# Substitutions in an antibody Fv against a Selenomonas DUF739 family protein

The target, a DUF739 family protein from Selenomonas: MKLVSFSYDKLRGKIREVFGTQDRFAEALGMSKSTLSQKLNNSSEFTQQEMMDSMRLLKQSLTQLDEYFFTPEVRKTE

The starting Fv, numbered sequentially along each chain: VH: DVQLQESGPGLVKPSQSLSLTCSVTGYSITSGNYWSWIRQFPGNKLEWMGYIYFMGNAVFNPSLKSRFSITRDTSKNQFFLKLNSVTTEDTATYYCTRLIPGKFILDFWGQGTSVTVSS VL: DIQLTQTTSSLSASLGDRVTISCRASQDLYDVLNWYQQKPDGTVKLLIYYSDKLFSGVPSRFTASGSGRDYSLAISNLEQEDIATYFCQQSLKPPYTFGGGTKLEIK

Folding the sequences together gives this model.
């Protein structure tokens, strides 16, 4: 059975708004650029602490966390 | 709709390993939620044991140290608890639960299975 | 580890009453505090999440409030089915922890 993928489009948009670049956001999280890229591409998963730290750094309510990190990716042509 | 059911032995001898199964129906364990084990000691104290992430990584309560592991069999829609080197202090009712990761809530619980550790 | 204290271990009330159950955390939870009901048969259900949000299917006579370290659950118009033990639980960070529980009895 295929694992679900998540869309990080909302997260990417907010990162650009607040930090300008993903590299600056990765630095603020204490995470390497490549590690963040792997998570945003569904190659590895965010930990709870990483997601909560992200919400704090982006100044977003924890009640919106699922919109940023758990939006299922819409498949092409489907 | 979603149902979780624990199964396994009710009696385990000290120093042995405890193995429990959680069978999930009505929801695929690969659909993006986390899967968790909770135990309740005599006297009603609840202890969170850990959860397994969507991609198979796990987070454990440090109180269990290296004795505890969670694994899964996605083809059977099951996940498992293994607790090594048990003592009488591991006597408890064991619950499996679904954790909704965006809200970090335990929204469905199994019925619980009683495990006694005794010689 | 974050400790949660429910100072009242049991309480007794009459049908139709309103009761309040308290939970105090050892540190600020930023509202990431949930409430669970455990029936006498062992069945556990989520009632409240994120301090004051009512979970789907839970009767509106359950309400909750709190912030920082101090949280409470209120049950209005007590019914026989409310006989249970009520636990607070923090999900701010692992290890998740529970309060000691408050057993509600109807006299």
């Amino acid at each position: 059975m295929k694992l679900v993928s998540f869309s990080y489009d909302k997260l990417r948009g907010k990162i650009r708004e607040v930090f300008g670049t993903q590299d600056r956001f990765a630095e603020a999280l204490g995470m390497s650029k490549s590690t963040l890229s792997q998570k945003l591409n569904n190659s590895s998963e965010f930990t709870q602490q990483e997601m909560m730290d992200s919400m704090r750094l982006l100044k977003q309510s924890l009640t919106q966390l699922d919109e940023y990190f758990f939006t299922p990716e819409v498949r092409k042509t489907e | 709709d979603v149902q979780l059911q624990e199964s396994g032995p009710g009696l385990v001898k000290p120093s042995q390993s405890l193995s429990l199964t959680c069978s999930v129906t009505g929801y695929s364990i690969t659909s993006g939620n986390y899967w968790s084990w909770i135990r309740q000691f005599p006297g009603n104290k609840l202890e969170w044991m850990g959860y397994i992430y969507f991609m198979g990584n796990a987070v454990f309560n440090p109180s269990l140290k290296s004795r505890f592991s969670i694994t899964r069999d996605t083809s059977k829609n099951q996940f498992f608890l293994k607790l090594n080197s048990v003592t009488t202090e591991d006597t408890a009712t064991y619950y499996c639960t679904r954790l909704i990761p965006g809200k970090f809530i335990l929204d469905f619980w199994g019925q619980g299975t009683s495990v006694t550790v005794s010689s | 580890d974050i400790q949660l204290t429910q100072t009242t271990s049991s309480l007794s009330a009459s049908l139709g009453d309103r009761v309040t159950i308290s939970c105090r955390a050892s540190q600020d939870l930023y509202d990431v505090l949930n409430w669970y009901q455990q029936k006498p048969d062992g069945t556990v259900k989520l009632l409240i999440y994120y301090s004051d949000k009512l979970f789907s299917g839970v009767p509106s006579r359950f309400t909750a409030s709190g912030s920082g370290r101090d949280y409470s659950l209120a049950i209005s118009n007590l019914e026989q089915e409310d006989i249970a033990t009520y636990f607070c639980q923090q999900s701010l960070k692992p290890p998740y922890t529970f309060g000691g529980g408050t057993k509600l009895e109807i006299k």

All structures and outcomes here are computed by a structural model and have not been verified by measurement.

## Step 1: Heavy Thr30 to Tyr, light Val32 to Tyr

Heavy Thr30 in CDR-H1 rests against target Leu3, while light Val32 in CDR-L1 grazes target Met52 and Leu62. With tyrosine at both positions, the variant is inferior by the score, and the starting Fv remains the working design. Heavy Tyr30 also reaches target Met1, and light Tyr32 packs more fully against Met52 and Leu62. These added contacts do not explain the decline.

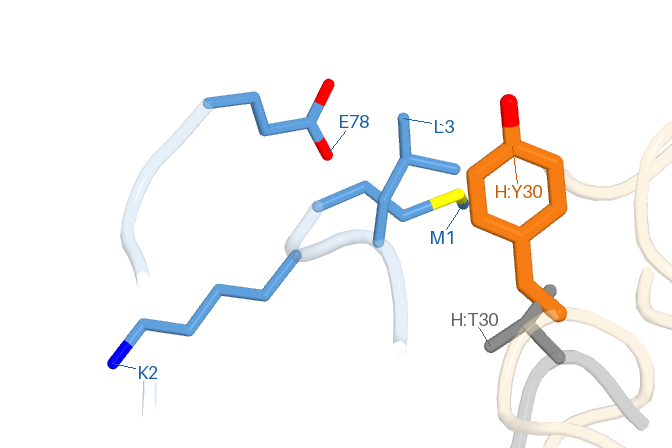
Heavy Thr30 to Tyr near target Met1 and Leu3, with the old side chain gray, the new one orange and target residues blue. The close-ups each come from a single predicted structure, whose polar contacts are dashed; the discussion ignores those that don't recur across predictions.

## Step 2: Heavy Lys103 to Tyr

Heavy Lys103 in CDR-H3 forms a salt bridge with Asp66 on a target helix. Substituting tyrosine is predicted to diminish binding sharply, so lysine stays. The model can no longer place the antibody with confidence. Tyrosine is neutral and bulky, which suggests that the charge pair helps anchor the complex.

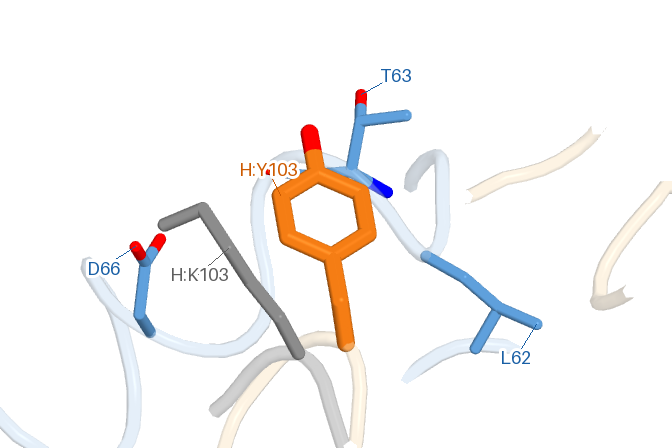
Heavy Lys103 to Tyr, overlaid on the earlier pose, near target Leu62, Thr63 and Asp66.

## Step 3: Light Lys53 to Asn, light Leu92 to Thr

Light Lys53 in CDR-L2 lies against target Thr63, and the backbone of light Leu92 in CDR-L3 hydrogen-bonds to target Gln48. The pair of substitutions is far inferior by the score and is dropped. Thr92 preserves the backbone bond, but Asn53 has no lasting contact. The shorter reach of asparagine may be responsible, though the smaller, more polar residue at 92 could also contribute.

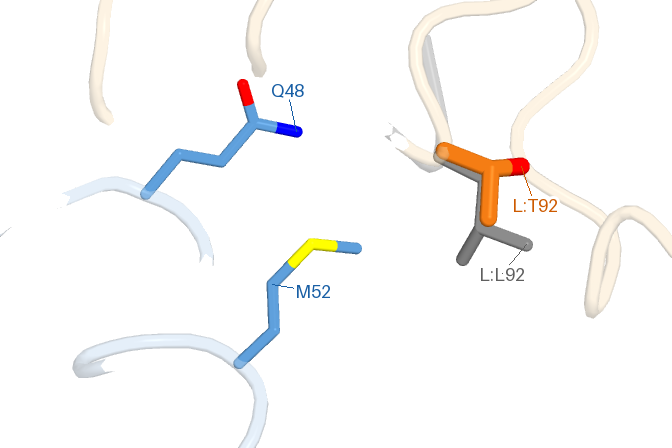
Light Leu92 to Thr near target Gln48 and Met52.

## Step 4: Heavy Tyr34 to Phe, light Tyr96 to Phe

Heavy Tyr34 in CDR-H1 brushes target Phe46, Met51 and Phe70. Light Tyr96 in CDR-L3 both packs against and hydrogen-bonds to target Gln48. Removing their hydroxyls is predicted to diminish binding greatly, and both tyrosines stay. No reliable binding orientation emerges. Phenylalanine cannot supply the hydrogen bond to Gln48, a plausible cause, although the heavy substitution may share the blame.

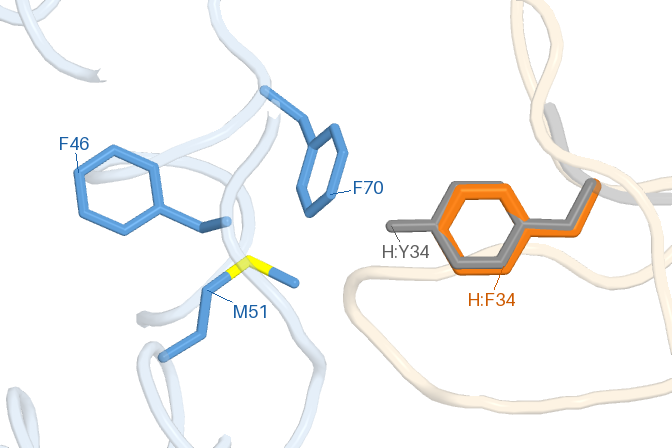
Heavy Tyr34 to Phe, overlaid on the earlier pose, near target Phe46, Met51 and Phe70.

## Step 5: Heavy Ser31 to Gly, heavy Tyr53 to Arg

Heavy Ser31 in CDR-H1 skims target Val4, and heavy Tyr53 in CDR-H2 lies against Glu45 and Thr47 in a target loop. This variant is superior by the score and becomes the working design. Gly31 remains marginal, while Arg53 packs against Glu45 and forms a salt bridge with it. Heavy Phe54 trades its packing on Val4 for Glu45. A flexible polar side chain probably suits this acidic spot, though the glycine may help too.

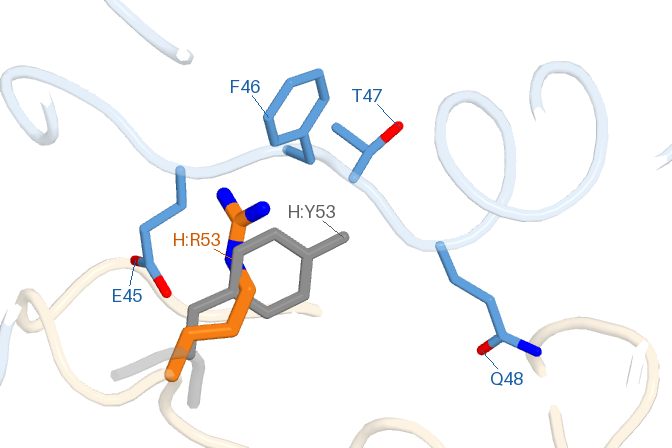
Heavy Tyr53 to Arg near target Glu45, Phe46 and Thr47.

## Step 6: Heavy Gly32 to Val, heavy Met55 to Thr

Heavy Gly32 in CDR-H1 lightly touches target Val4, Phe6 and Phe70. Heavy Met55 in CDR-H2 stretches along target Ser43, Ser44 and Glu45, bonding to the last through its backbone. Predicted binding diminishes, so neither substitution is kept. Val32 packs against Phe6, and Thr55 hydrogen-bonds to Glu45 but leaves the serines. Elsewhere, heavy Phe104 loses target Met51, and light Tyr50 gains a bond to the target Leu62 backbone. Threonine may be too short to cover the loop, or valine may crowd its neighbors.

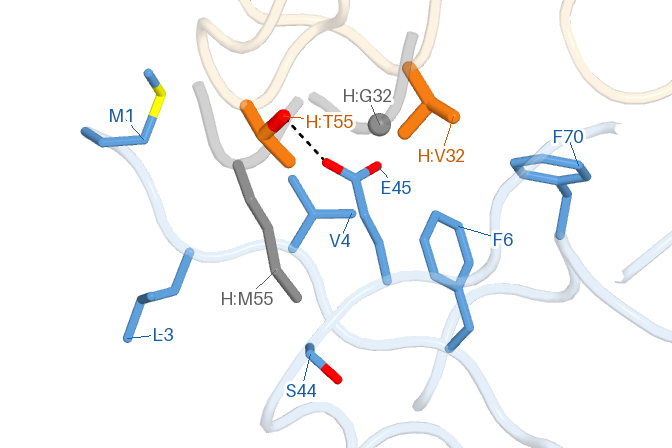
Heavy Met55 to Thr and Gly32 to Val near target Val4, Phe6, Ser44 and Glu45.

## Step 7: Heavy Ser28 to Asn, Tyr34 to Gly and Gly102 to Asp

All three positions make only glancing contacts: heavy Ser28 with target Met1, heavy Tyr34 with target Glu45, Phe46, Met51 and Phe70, and heavy Gly102 with target Leu62, Leu65, Asp66 and Phe70. By the score, the variant is much inferior, and it is discarded. The antibody adopts a different pose, with Asp102 against Leu62 and no persistent contact from Asn28 or Gly34. Repulsion from Asp66 and a cavity left by the tyrosine ring are both plausible causes.

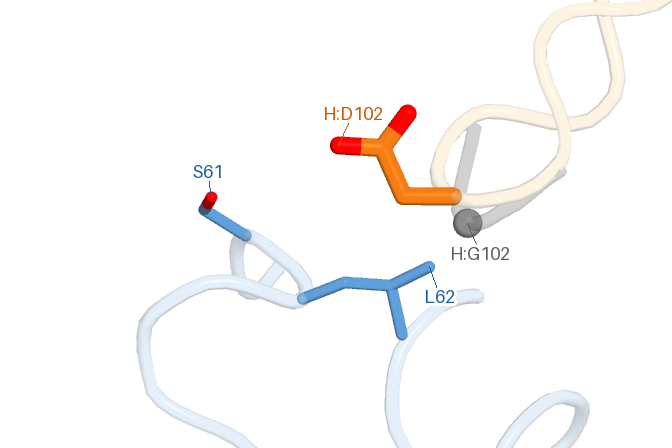
Heavy Gly102 to Asp, with the old binder overlaid on the new pose, near target Ser61 and Leu62.

## Step 8: Heavy Ser28 to Gly, heavy Tyr34 to Arg

Heavy Ser28 again starts at the fringe of target Met1, and heavy Tyr34 beside target Glu45, Phe46, Met51 and Phe70. The substitutions are predicted to diminish binding and are set aside. Gly28 loses touch with the target, while Arg34 forms a salt bridge with Glu45. That pairing may not repay the cost of putting charge in largely nonpolar surroundings.

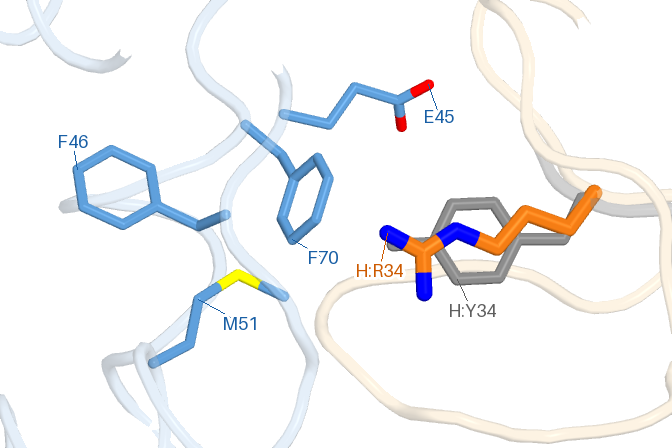
Heavy Tyr34 to Arg near target Glu45, Phe46, Met51 and Phe70.

## Step 9: Heavy Phe104 to Leu

Heavy Phe104 in CDR-H3 sits against the target's helical residues Gln48, Met51, Met52 and Leu65. Leucine is predicted to boost binding and joins the working design. It retains Gln48 and Leu65 but gives up the methionines. Heavy Gly102 now makes a backbone-to-backbone hydrogen bond with target Asp66, and heavy Phe54 regains target Val4. The smaller hydrophobic side chain probably lets the loop settle closer.

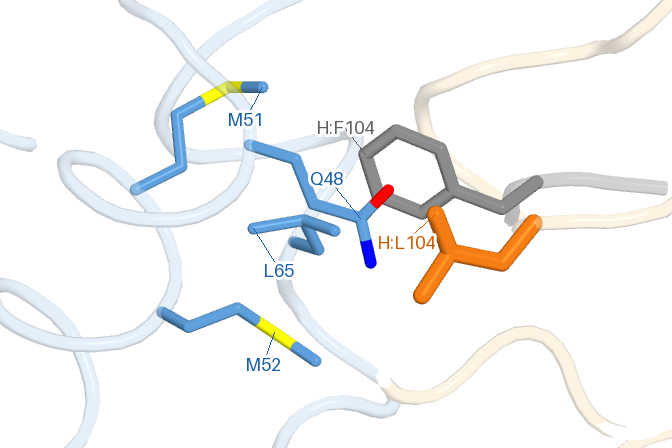
Heavy Phe104 to Leu near target Gln48, Met51, Met52 and Leu65.

## Step 10: Heavy Phe54 to Leu, heavy Leu99 to Phe, light Leu92 to Phe

Heavy Phe54 contacts target Val4, Phe6 and Glu45, heavy Leu99 in CDR-H3 has no consistent target partner, and light Leu92 bonds to target Gln48 through its backbone. The combination proves superior by the score, and all three substitutions carry forward. Leu54 packs against Phe6, with a backbone bond to Glu45. Phe92 keeps the Gln48 bond and adds packing against target Met52, while Phe99 still makes no stable contact. Heavy Arg53 loses its salt bridge. Better hydrophobic fit is a likely reason for the gain, but no single substitution can take the credit.

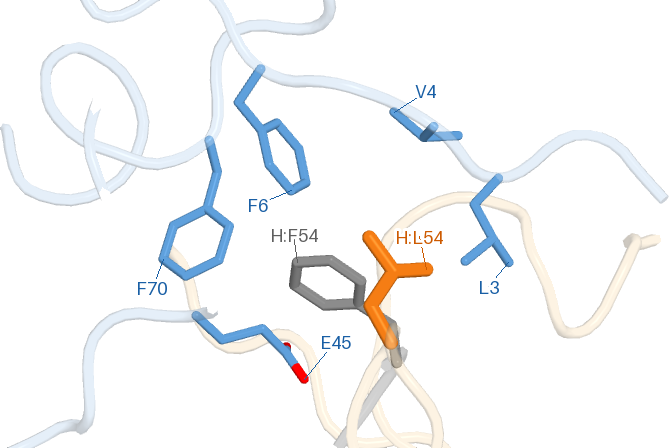
Heavy Phe54 to Leu near target Val4, Phe6 and Glu45.

## Step 11: Light Tyr30 to Ser, light Phe92 to Tyr

Light Tyr30 in CDR-L1 just reaches target Leu62, and light Phe92 engages target Gln48 and Met52. Predicted binding is about unchanged, and the working design stands. The new residues reproduce the old contacts. Position 30 seems peripheral, and either aromatic ring at 92 can apparently cover the methionine.

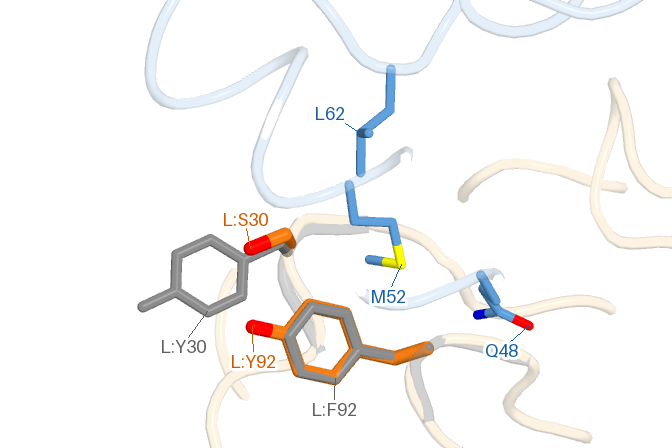
Light Phe92 to Tyr and Tyr30 to Ser near target Gln48, Met52 and Leu62.

## Step 12: Light Ser91 to Ala

Light Ser91 in CDR-L3 hydrogen-bonds to target Gln48 through its backbone. Alanine is comparable by the score, so serine is retained. The bond survives, as expected for an interaction that does not use the side-chain hydroxyl.

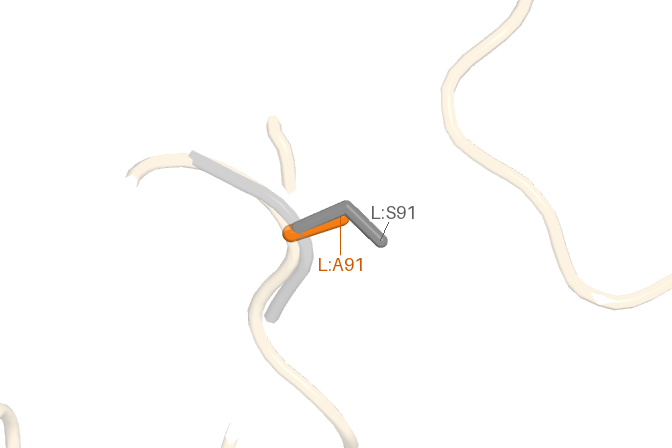
Light Ser91 to Ala, with no target residue close enough to be drawn.

## Step 13: Heavy Arg53 to Gln, light Pro94 to Leu

Heavy Arg53 now packs against target Glu45 and hydrogen-bonds to the target Phe46 backbone. Light Pro94 in CDR-L3 grazes target Gln48. The substitutions leave predicted binding about level and are not adopted. Both new residues preserve those contacts, while heavy Asn57 gains a bond to Glu45 and heavy Leu104 slips off Gln48. Reach and hydrogen bonding may therefore matter more than charge at 53.

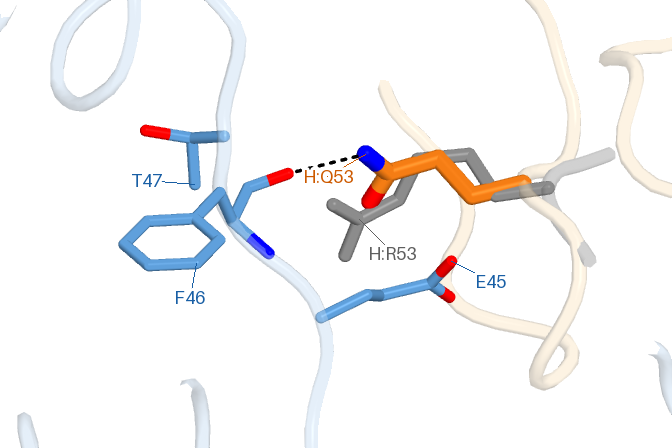
Heavy Arg53 to Gln near target Glu45, Phe46 and Thr47.

## Step 14: Heavy Pro101 to Leu, light Lys53 to Arg

Heavy Pro101 in CDR-H3 rests on target Phe70, and light Lys53 on target Thr63. The result is inferior by the score, leaving the working design as it is. Leu101 adds target Gln48 and Met51, light Arg53 keeps Thr63, and heavy Arg53 recovers its salt bridge to target Glu45. These contacts offer no explanation, but proline's rigidity may help shape the loop.

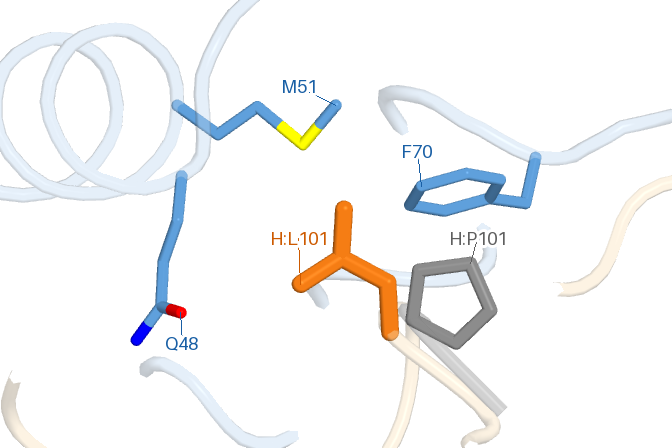
Heavy Pro101 to Leu near target Gln48, Met51 and Phe70.

## Step 15: Heavy Arg53 to Asn, heavy Met55 to His, light Tyr96 to Lys

Heavy Arg53 and Met55 together cover the target loop from Ser43 to Phe46, while light Tyr96 holds target Gln48. A large drop in binding is predicted, and the variant is rejected. Asn53 bonds to Glu45 but loses Phe46, His55 touches target Leu3 and Glu45 but leaves the serines, and Lys96 bonds to Gln48 without packing against it. Heavy Leu54 and light Phe92 lose their backbone bonds, though heavy Asn57 gains a bond to Glu45. Disturbing both polar sites together probably accounts for the loss.

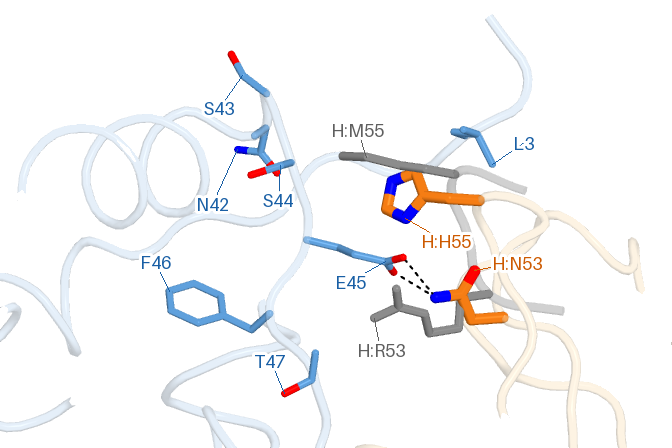
Heavy Met55 to His and Arg53 to Asn near target Leu3, Ser43, Ser44, Glu45 and Phe46.

## The resulting design and what the target favors

The best design overall comes from step 10. It carries heavy Gly31, Arg53, Leu54, Phe99 and Leu104 with light Phe92, has a confidently modelled interface, and is far superior to the start by the score.

Its sequence: VH: DVQLQESGPGLVKPSQSLSLTCSVTGYSITGGNYWSWIRQFPGNKLEWMGYIRLMGNAVFNPSLKSRFSITRDTSKNQFFLKLNSVTTEDTATYYCTRFIPGKLILDFWGQGTSVTVSS VL: DIQLTQTTSSLSASLGDRVTISCRASQDLYDVLNWYQQKPDGTVKLLIYYSDKLFSGVPSRFTASGSGRDYSLAISNLEQEDIATYFCQQSFKPPYTFGGGTKLEIK

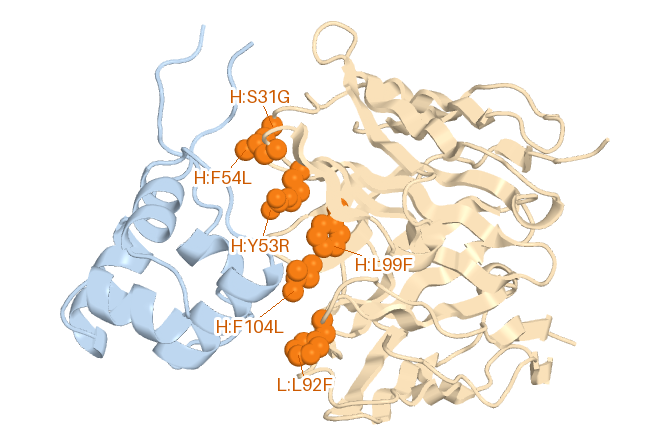
The final complex, with the target pale blue, the binder pale orange and side chains that differ from the start as orange spheres.

The predictions favor a binder that engages three polar target residues. Asp66 pairs with lysine at heavy 103, next to a glycine at 102 that bonds through its backbone. Gln48 takes tyrosine at light 96 and backbone bonds from light 91 and 92. The Glu45 loop suits a long polar residue, arginine or glutamine, at heavy 53, alongside methionine at 55.

Around these sites, the model favors hydrophobic side chains of fitting size: leucine at heavy 104 against target Leu65, leucine at heavy 54 against target Phe6, proline at heavy 101 against target Phe70, and an aromatic ring at light 92 against target Met52. Light Tyr50 and Lys53 cover the target's Leu62–Thr63 loop. Of these preferences, only those at heavy 103 and 104 rest on isolated substitutions.

The predictions argue against losing the charge at heavy 103 and, less directly, against replacing heavy Tyr34, heavy Met55 or light Tyr96, or putting an acid at heavy 102. They also discourage adding bulk merely to gain contacts, since several variants that touch more of the target fare worse.